The target is the CRISPR-associated endoribonuclease Cas2: MYIILVYDIQVERVAKVCKYLRQHLNWIQNSVFEGQLTKAQFARVKSGLAALTDPEKDSIIIYQLRDARWMNKEVMGVDKNPATNLL

The starting binder is a nanobody, numbered sequentially along its chain: EVQLVESGGGLVQAGGSLRLSCVASGIEFSGVAMAWYRQPPGNERDWVATIYDDLTGYADSVKGRFTVSRDNAKNTLYLQMNSLEPEDTATYYCWDHTRNIWGQGTLVTVSS

Every structure here is a computed model of binder and target, and every binding outcome is a prediction, not a measurement.

Problem: The first step puts lysine in place of the binder's Thr98, a CDR3 residue that grazes target Ser47. Report the expected effect on binding relative to the starting design.

Solution: Likely much impaired, so the starting sequence remains the working design. The variant has no reliable placement on the target. A long, positive side chain may be unwelcome on a helix that already carries target Arg44 and Lys46.

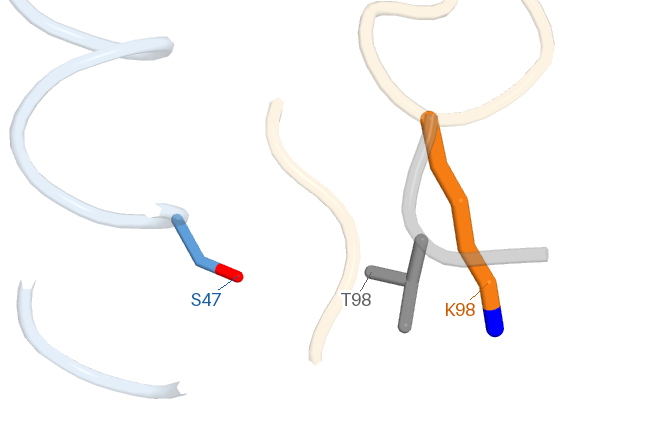
Lysine in place of Thr98 near target Ser47, with the old side chain gray, the new one orange and the target blue. Dashes in these pictures mark polar contacts in a single prediction; the text goes by what most predictions agree on, which may be fewer bonds.

Problem: The binder's Thr50, in CDR2, rests against target Ala50 and Ala51. Gain, loss or no change from tyrosine in its place?

Solution: A large predicted loss, and threonine stays. The model cannot settle on a bound arrangement. Alanines let a partner come very close to a helix, probably leaving too little room for a ring here.

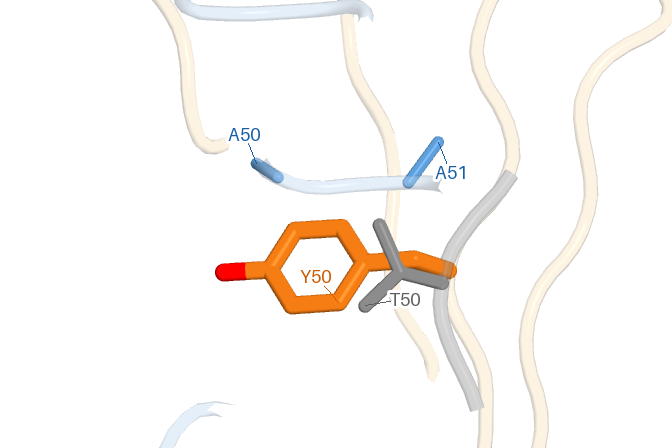
Tyrosine in place of Thr50, with target Ala50 and Ala51.

Problem: Explain briefly how glutamate in place of the binder's Asp53, a CDR2 residue with no lasting target contact, changes binding.

Solution: It is predicted to boost binding, and Glu53 enters the working design. Glutamate makes no steady contact in this model either, so contacts do not explain the gain. Its extra length might bring the negative charge nearer target Arg44.

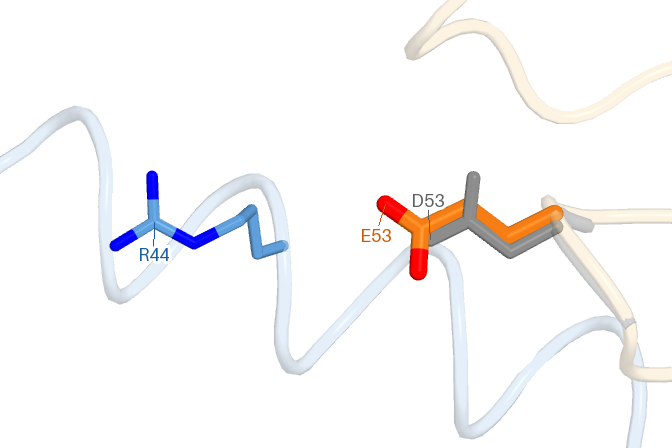
Glutamate in place of Asp53, with target Arg44.

Problem: The binder's Leu55, in CDR2, nestles against target Tyr20, Gly48 and Leu52. Should we expect tyrosine in its place to leave binding intact, or change it?

Solution: Expect a change, much for the worse, so leucine is kept. No dependable complex emerges. This largely nonpolar patch seems to suit leucine's compact branch better than a long, rigid ring with a polar tip.

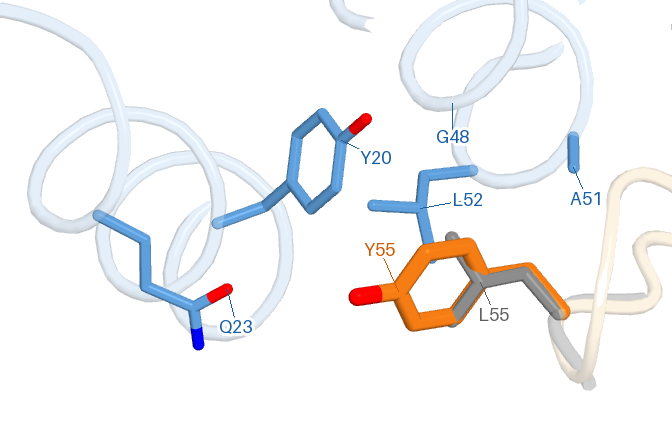
Tyrosine in place of Leu55, overlaid on the earlier pose, with target Tyr20, Gly48 and Leu52.

Problem: The binder's Tyr52, in CDR2, lies against target Ser47 and Gly48. With methionine in its place, is the variant a stronger binder than the working design, or a weaker one?

Solution: A far weaker one, by prediction, and it is dropped. Its position on the target is uncertain. Glycine leaves a flat spot on the helix, which a ring can plausibly cover better than a flexible chain.

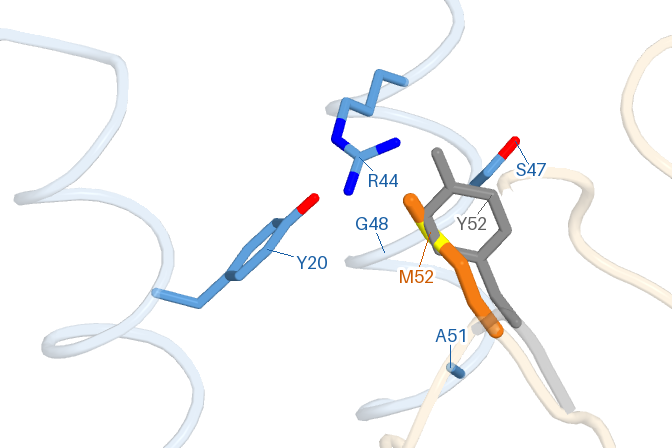
Methionine in place of Tyr52, with target residues including Ser47 and Gly48.

Problem: This step gives the binder isoleucine in place of both Glu28 and Phe29, threonine in place of Gly57 and phenylalanine in place of His97. The first two, in CDR1, have no steady target contact. Gly57 makes a backbone-to-backbone hydrogen bond with target Ala51, and His97 touches target Ala50. How does the variant stack up against the working design?

Solution: Far behind it in predicted binding, with no trustworthy pose, and the set is discarded. A branched side chain at 57 could disturb the close backbone approach, but this step cannot single out a cause.

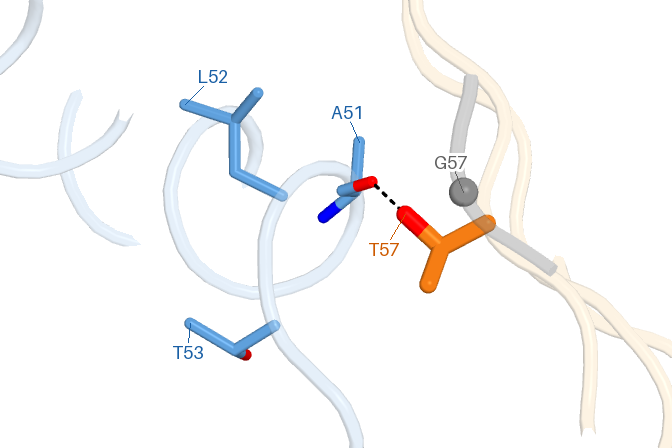
Threonine in place of Gly57, with target Ala51, Leu52 and Thr53.

Problem: The binder's CDR2 receives threonine in place of Ile51, asparagine in place of Tyr52, methionine in place of Leu55 and phenylalanine in place of Gly57. Ile51 brushes target Ala51, Tyr52 and Leu55 flank target Gly48, and Gly57 hydrogen-bonds to the backbone of target Ala51. Report the expected outcome.

Solution: Binding is likely much impaired, and the working design stands. The model finds no convincing fit. Losing the ring at 52 may contribute, though any of these replacements could share the blame.

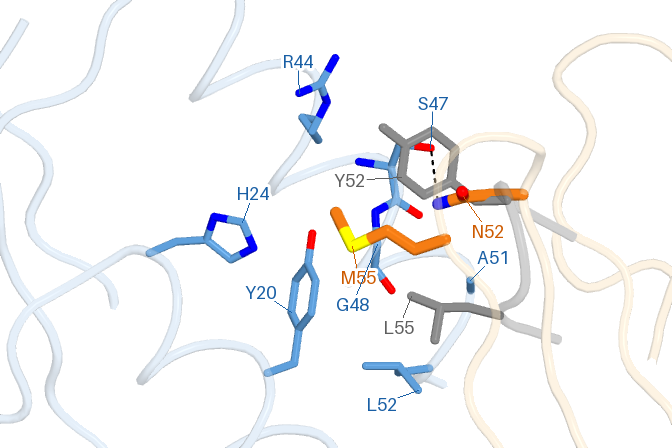
Asparagine in place of Tyr52 and methionine in place of Leu55, with target residues including Tyr20, Ser47, Gly48 and Leu52.

Problem: Leucine goes in place of the binder's Ala33, Gly57 and Thr98, and phenylalanine in place of its Thr56. Ala33 sits against target Ser47, which Thr98 grazes; Thr56 skims target Ala51, to which Gly57 hydrogen-bonds. Gain, loss or no change?

Solution: A large computed loss, and nothing carries forward. The binder adopts a different pose: Leu33 meets target Tyr20 and Leu52, Leu57 meets target Arg13 and Leu52, Leu98 makes a backbone hydrogen bond with target Arg44, and Phe56 finds no steady partner. The combined bulk probably prevents the original fit, and the new contacts do not appear to compensate.

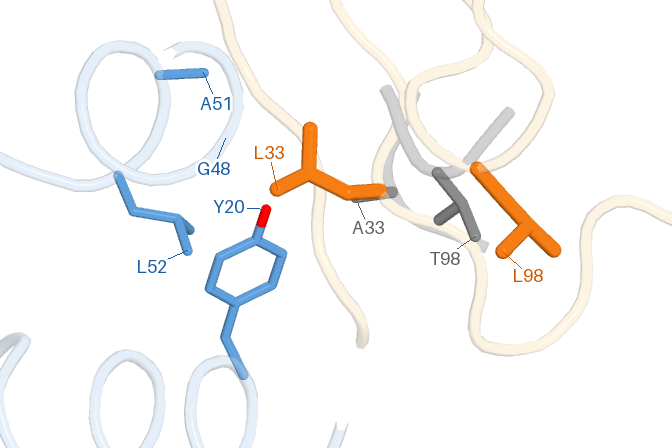
Leucine in place of Ala33 and Thr98, with the old binder overlaid on the new pose, beside target Tyr20, Gly48, Ala51 and Leu52.

Problem: The binder's His97, in CDR3, contacts target Ala50. Explain briefly how phenylalanine in its place, with no other replacement, changes binding.

Solution: It boosts predicted binding, and Phe97 joins the working design. The new ring reaches target Lys46 and Ser47 as well as Ala50, probably burying more nonpolar surface, including lysine's hydrocarbon stem. A useful replacement can thus be hidden in an unfavorable group, as this one is in the earlier step.

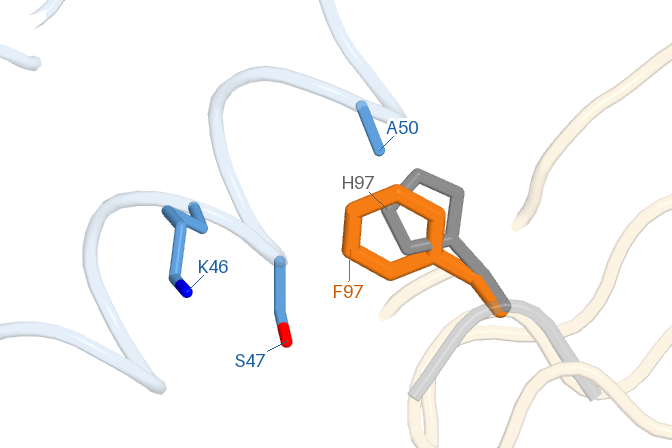
Phenylalanine in place of His97, with target Lys46, Ser47 and Ala50.

Problem: Should we expect phenylalanine in place of the binder's Tyr52, which covers target Ser47 and Gly48, to leave binding intact, or change it?

Solution: Expect it to stay about intact; with no clear gain, tyrosine is retained. Phenylalanine keeps those contacts and also touches target Arg44. Alongside the methionine result, this suggests that the ring matters more than the hydroxyl.

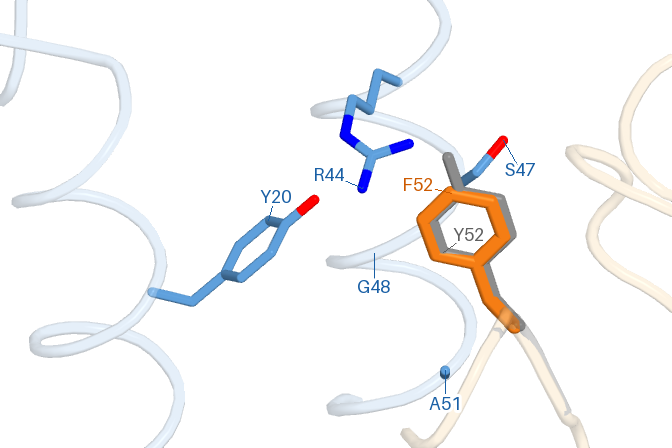
Phenylalanine in place of Tyr52, with target residues including Arg44, Ser47 and Gly48.

Problem: The binder's Ile51 only brushes target Ala51. Does valine in its place make a stronger binder or a weaker one?

Solution: Neither; predicted binding is about equivalent, and isoleucine stays. Valine has the same marginal contact, so trimming one carbon presumably changes little that the target encounters.

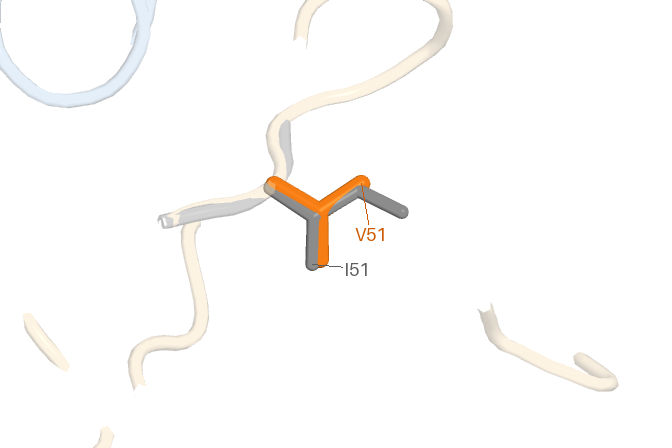
Valine in place of Ile51, with no target residue close enough to be drawn.

Problem: The binder takes leucine in place of Glu28, isoleucine in place of Phe29, and asparagine in place of both Thr98 and Arg99. Of these, only Thr98 touches the target, lightly, at Ser47. How does the variant stack up against the working design?

Solution: Ahead of it in the prediction, and all four replacements are carried forward. Asn98 hydrogen-bonds to target Ser47, while the other three still make no steady contact. The binder's unchanged Tyr52 also gains a hydrogen bond to target Arg44. These bonds may explain the gain, but no single replacement can be credited.

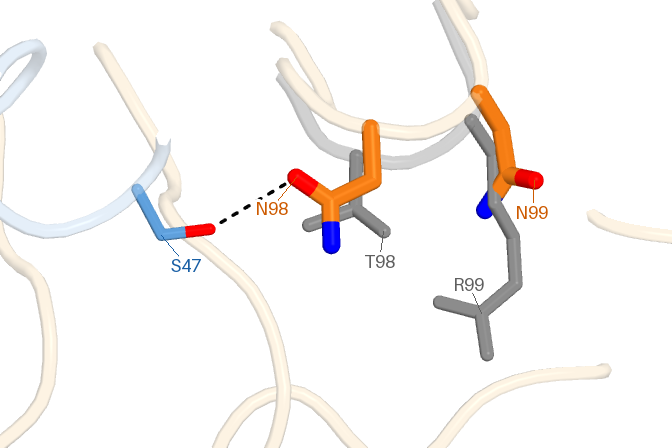
Asparagine in place of Thr98 and Arg99, with target Ser47.

Problem: The binder's Phe97 spans target Lys46, Ser47 and Ala50. Report the expected outcome of methionine in its place.

Solution: Binding is likely impaired, so phenylalanine remains. Methionine reaches only target Ala50, and the bond between binder Tyr52 and target Arg44 disappears. Since histidine also fares worse than phenylalanine, the site appears to favor a side chain that is both broad and nonpolar.

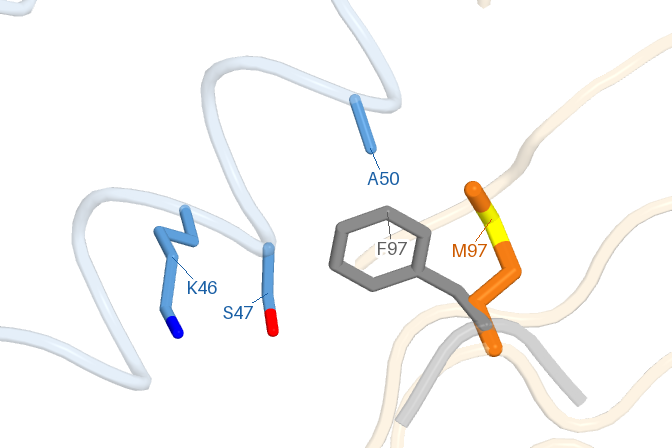
Methionine in place of Phe97, with target Lys46, Ser47 and Ala50.

Problem: This step gives the binder aspartate in place of Ala33, leucine in place of Thr50, glutamate in place of Leu55 and tyrosine in place of Gly57. On the target, Ala33 meets Ser47, Thr50 meets Ala50 and Ala51, Leu55 meets Tyr20, Gly48 and Leu52, and Gly57 bonds to Ala51's backbone. Gain, loss or no change?

Solution: A large predicted loss, leaving the working design as it is. No credible docking arrangement appears. Burying charges and crowding tight positions are both plausible causes, which this step cannot separate.

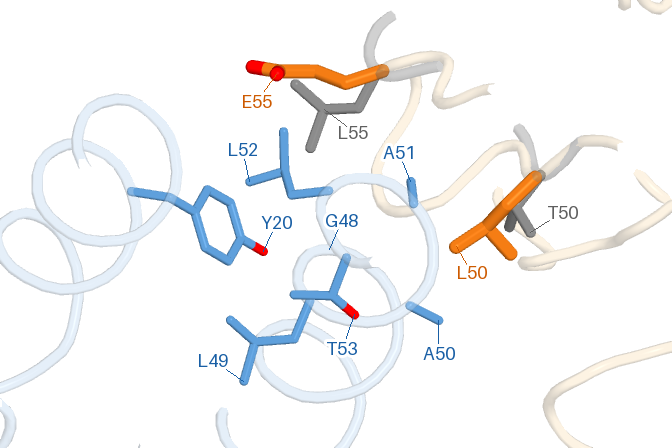
Glutamate in place of Leu55 and leucine in place of Thr50, overlaid on the earlier pose, with target residues including Tyr20, Gly48, Ala50, Ala51 and Leu52.

Problem: The binder receives valine in place of Thr50 and Ala59, leucine in place of Tyr52 and tyrosine in place of Glu53. Thr50 rests on target Ala50 and Ala51, and Ala59 grazes target Asp54. Tyr52 covers target Ser47 and Gly48 and hydrogen-bonds to target Arg44, with which Glu53 now forms a salt bridge. Explain briefly how binding changes.

Solution: It erodes sharply in the prediction, and the set is not kept. The model cannot place the variant with any assurance. Removing the ring at 52 together with the salt bridge is a likely reason, though individual effects are unresolved.

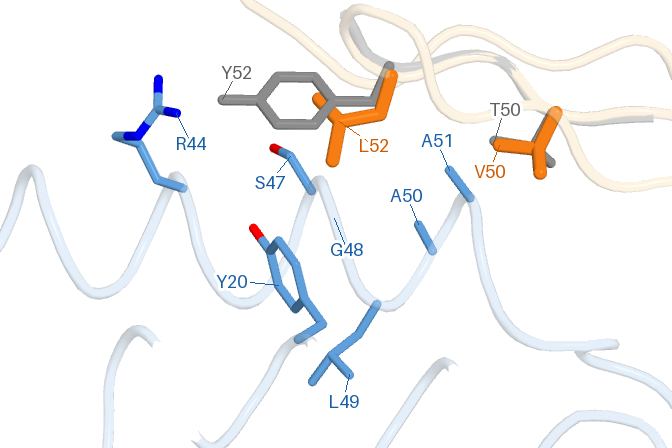
Leucine in place of Tyr52 and valine in place of Thr50, overlaid on the earlier pose, with target residues including Arg44, Ser47, Gly48, Ala50 and Ala51.

Problem: The binder's Tyr52 bonds to target Arg44 and lies over target Ser47 and Gly48. Should we expect aspartate in its place to leave binding intact, or change it?

Solution: Expect a change, much for the worse, so tyrosine stays. The complex is poorly defined. Aspartate could in principle attract arginine, but it is short, costly to bury and probably unable to cover the helix as a ring does.

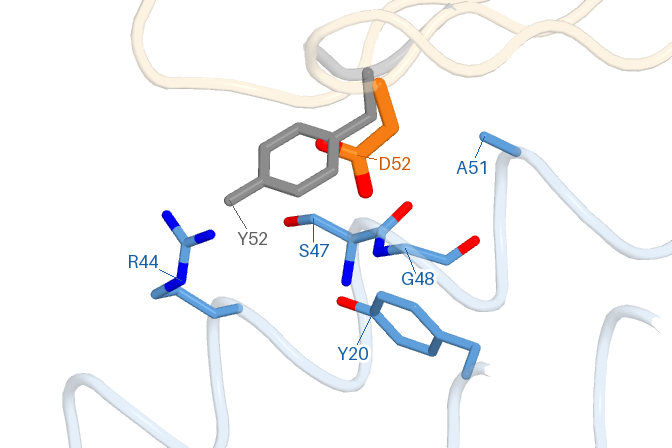
Aspartate in place of Tyr52, overlaid on the earlier pose, with target residues including Arg44, Ser47 and Gly48.

The best design overall carries Leu28, Ile29, Glu53, Phe97, Asn98 and Asn99. It is predicted to bind far better than the start, with moderate confidence in its modeled interface. Its sequence is: EVQLVESGGGLVQAGGSLRLSCVASGILISGVAMAWYRQPPGNERDWVATIYEDLTGYADSVKGRFTVSRDNAKNTLYLQMNSLEPEDTATYYCWDFNNNIWGQGTLVTVSS

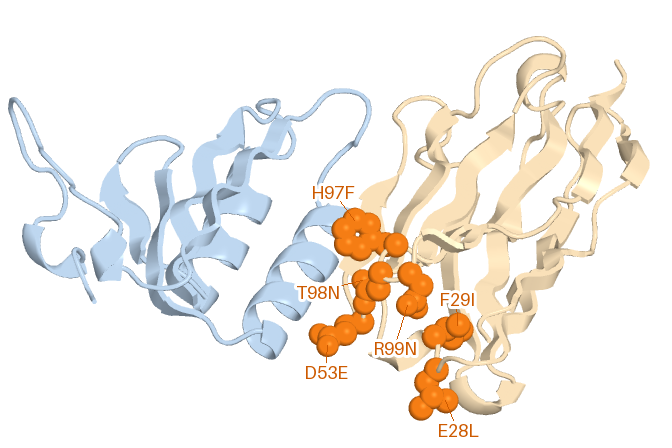
The final complex, with the target pale blue, the binder pale orange and the side chains that differ from the start as orange spheres.

The predictions favor a binder that fits closely along the target helix from Arg44 to Leu52. On the binder, that means an aromatic ring at 52 over target Ser47 and Gly48, leucine at 55 beside target Tyr20 and Leu52, and phenylalanine at 97 across target Lys46, Ser47 and Ala50. Glutamate at 53 and asparagine at 98 supply polar partners for target Arg44 and Ser47, although Asn98 is tested only in combination.

The binder's Ala33, Thr50 and Gly57 seem best left small, with Gly57 keeping its backbone bond to target Ala51; only Thr50 is probed alone. In the framework, Trp47 lies against target Asp54 and Pro55 and makes a backbone hydrogen bond with target Glu56, while Asp60 pairs with target Lys57. Neither is varied, and the like-charge pairings of binder Asp46, Asp60 and Lys63 with target Glu56, Glu12 and Arg13, respectively, also remain untested.

The predictions disfavor tyrosine at binder positions 50 and 55, lysine at 98, giving up the ring at 52 or 97, and changing several close-fitting residues at once.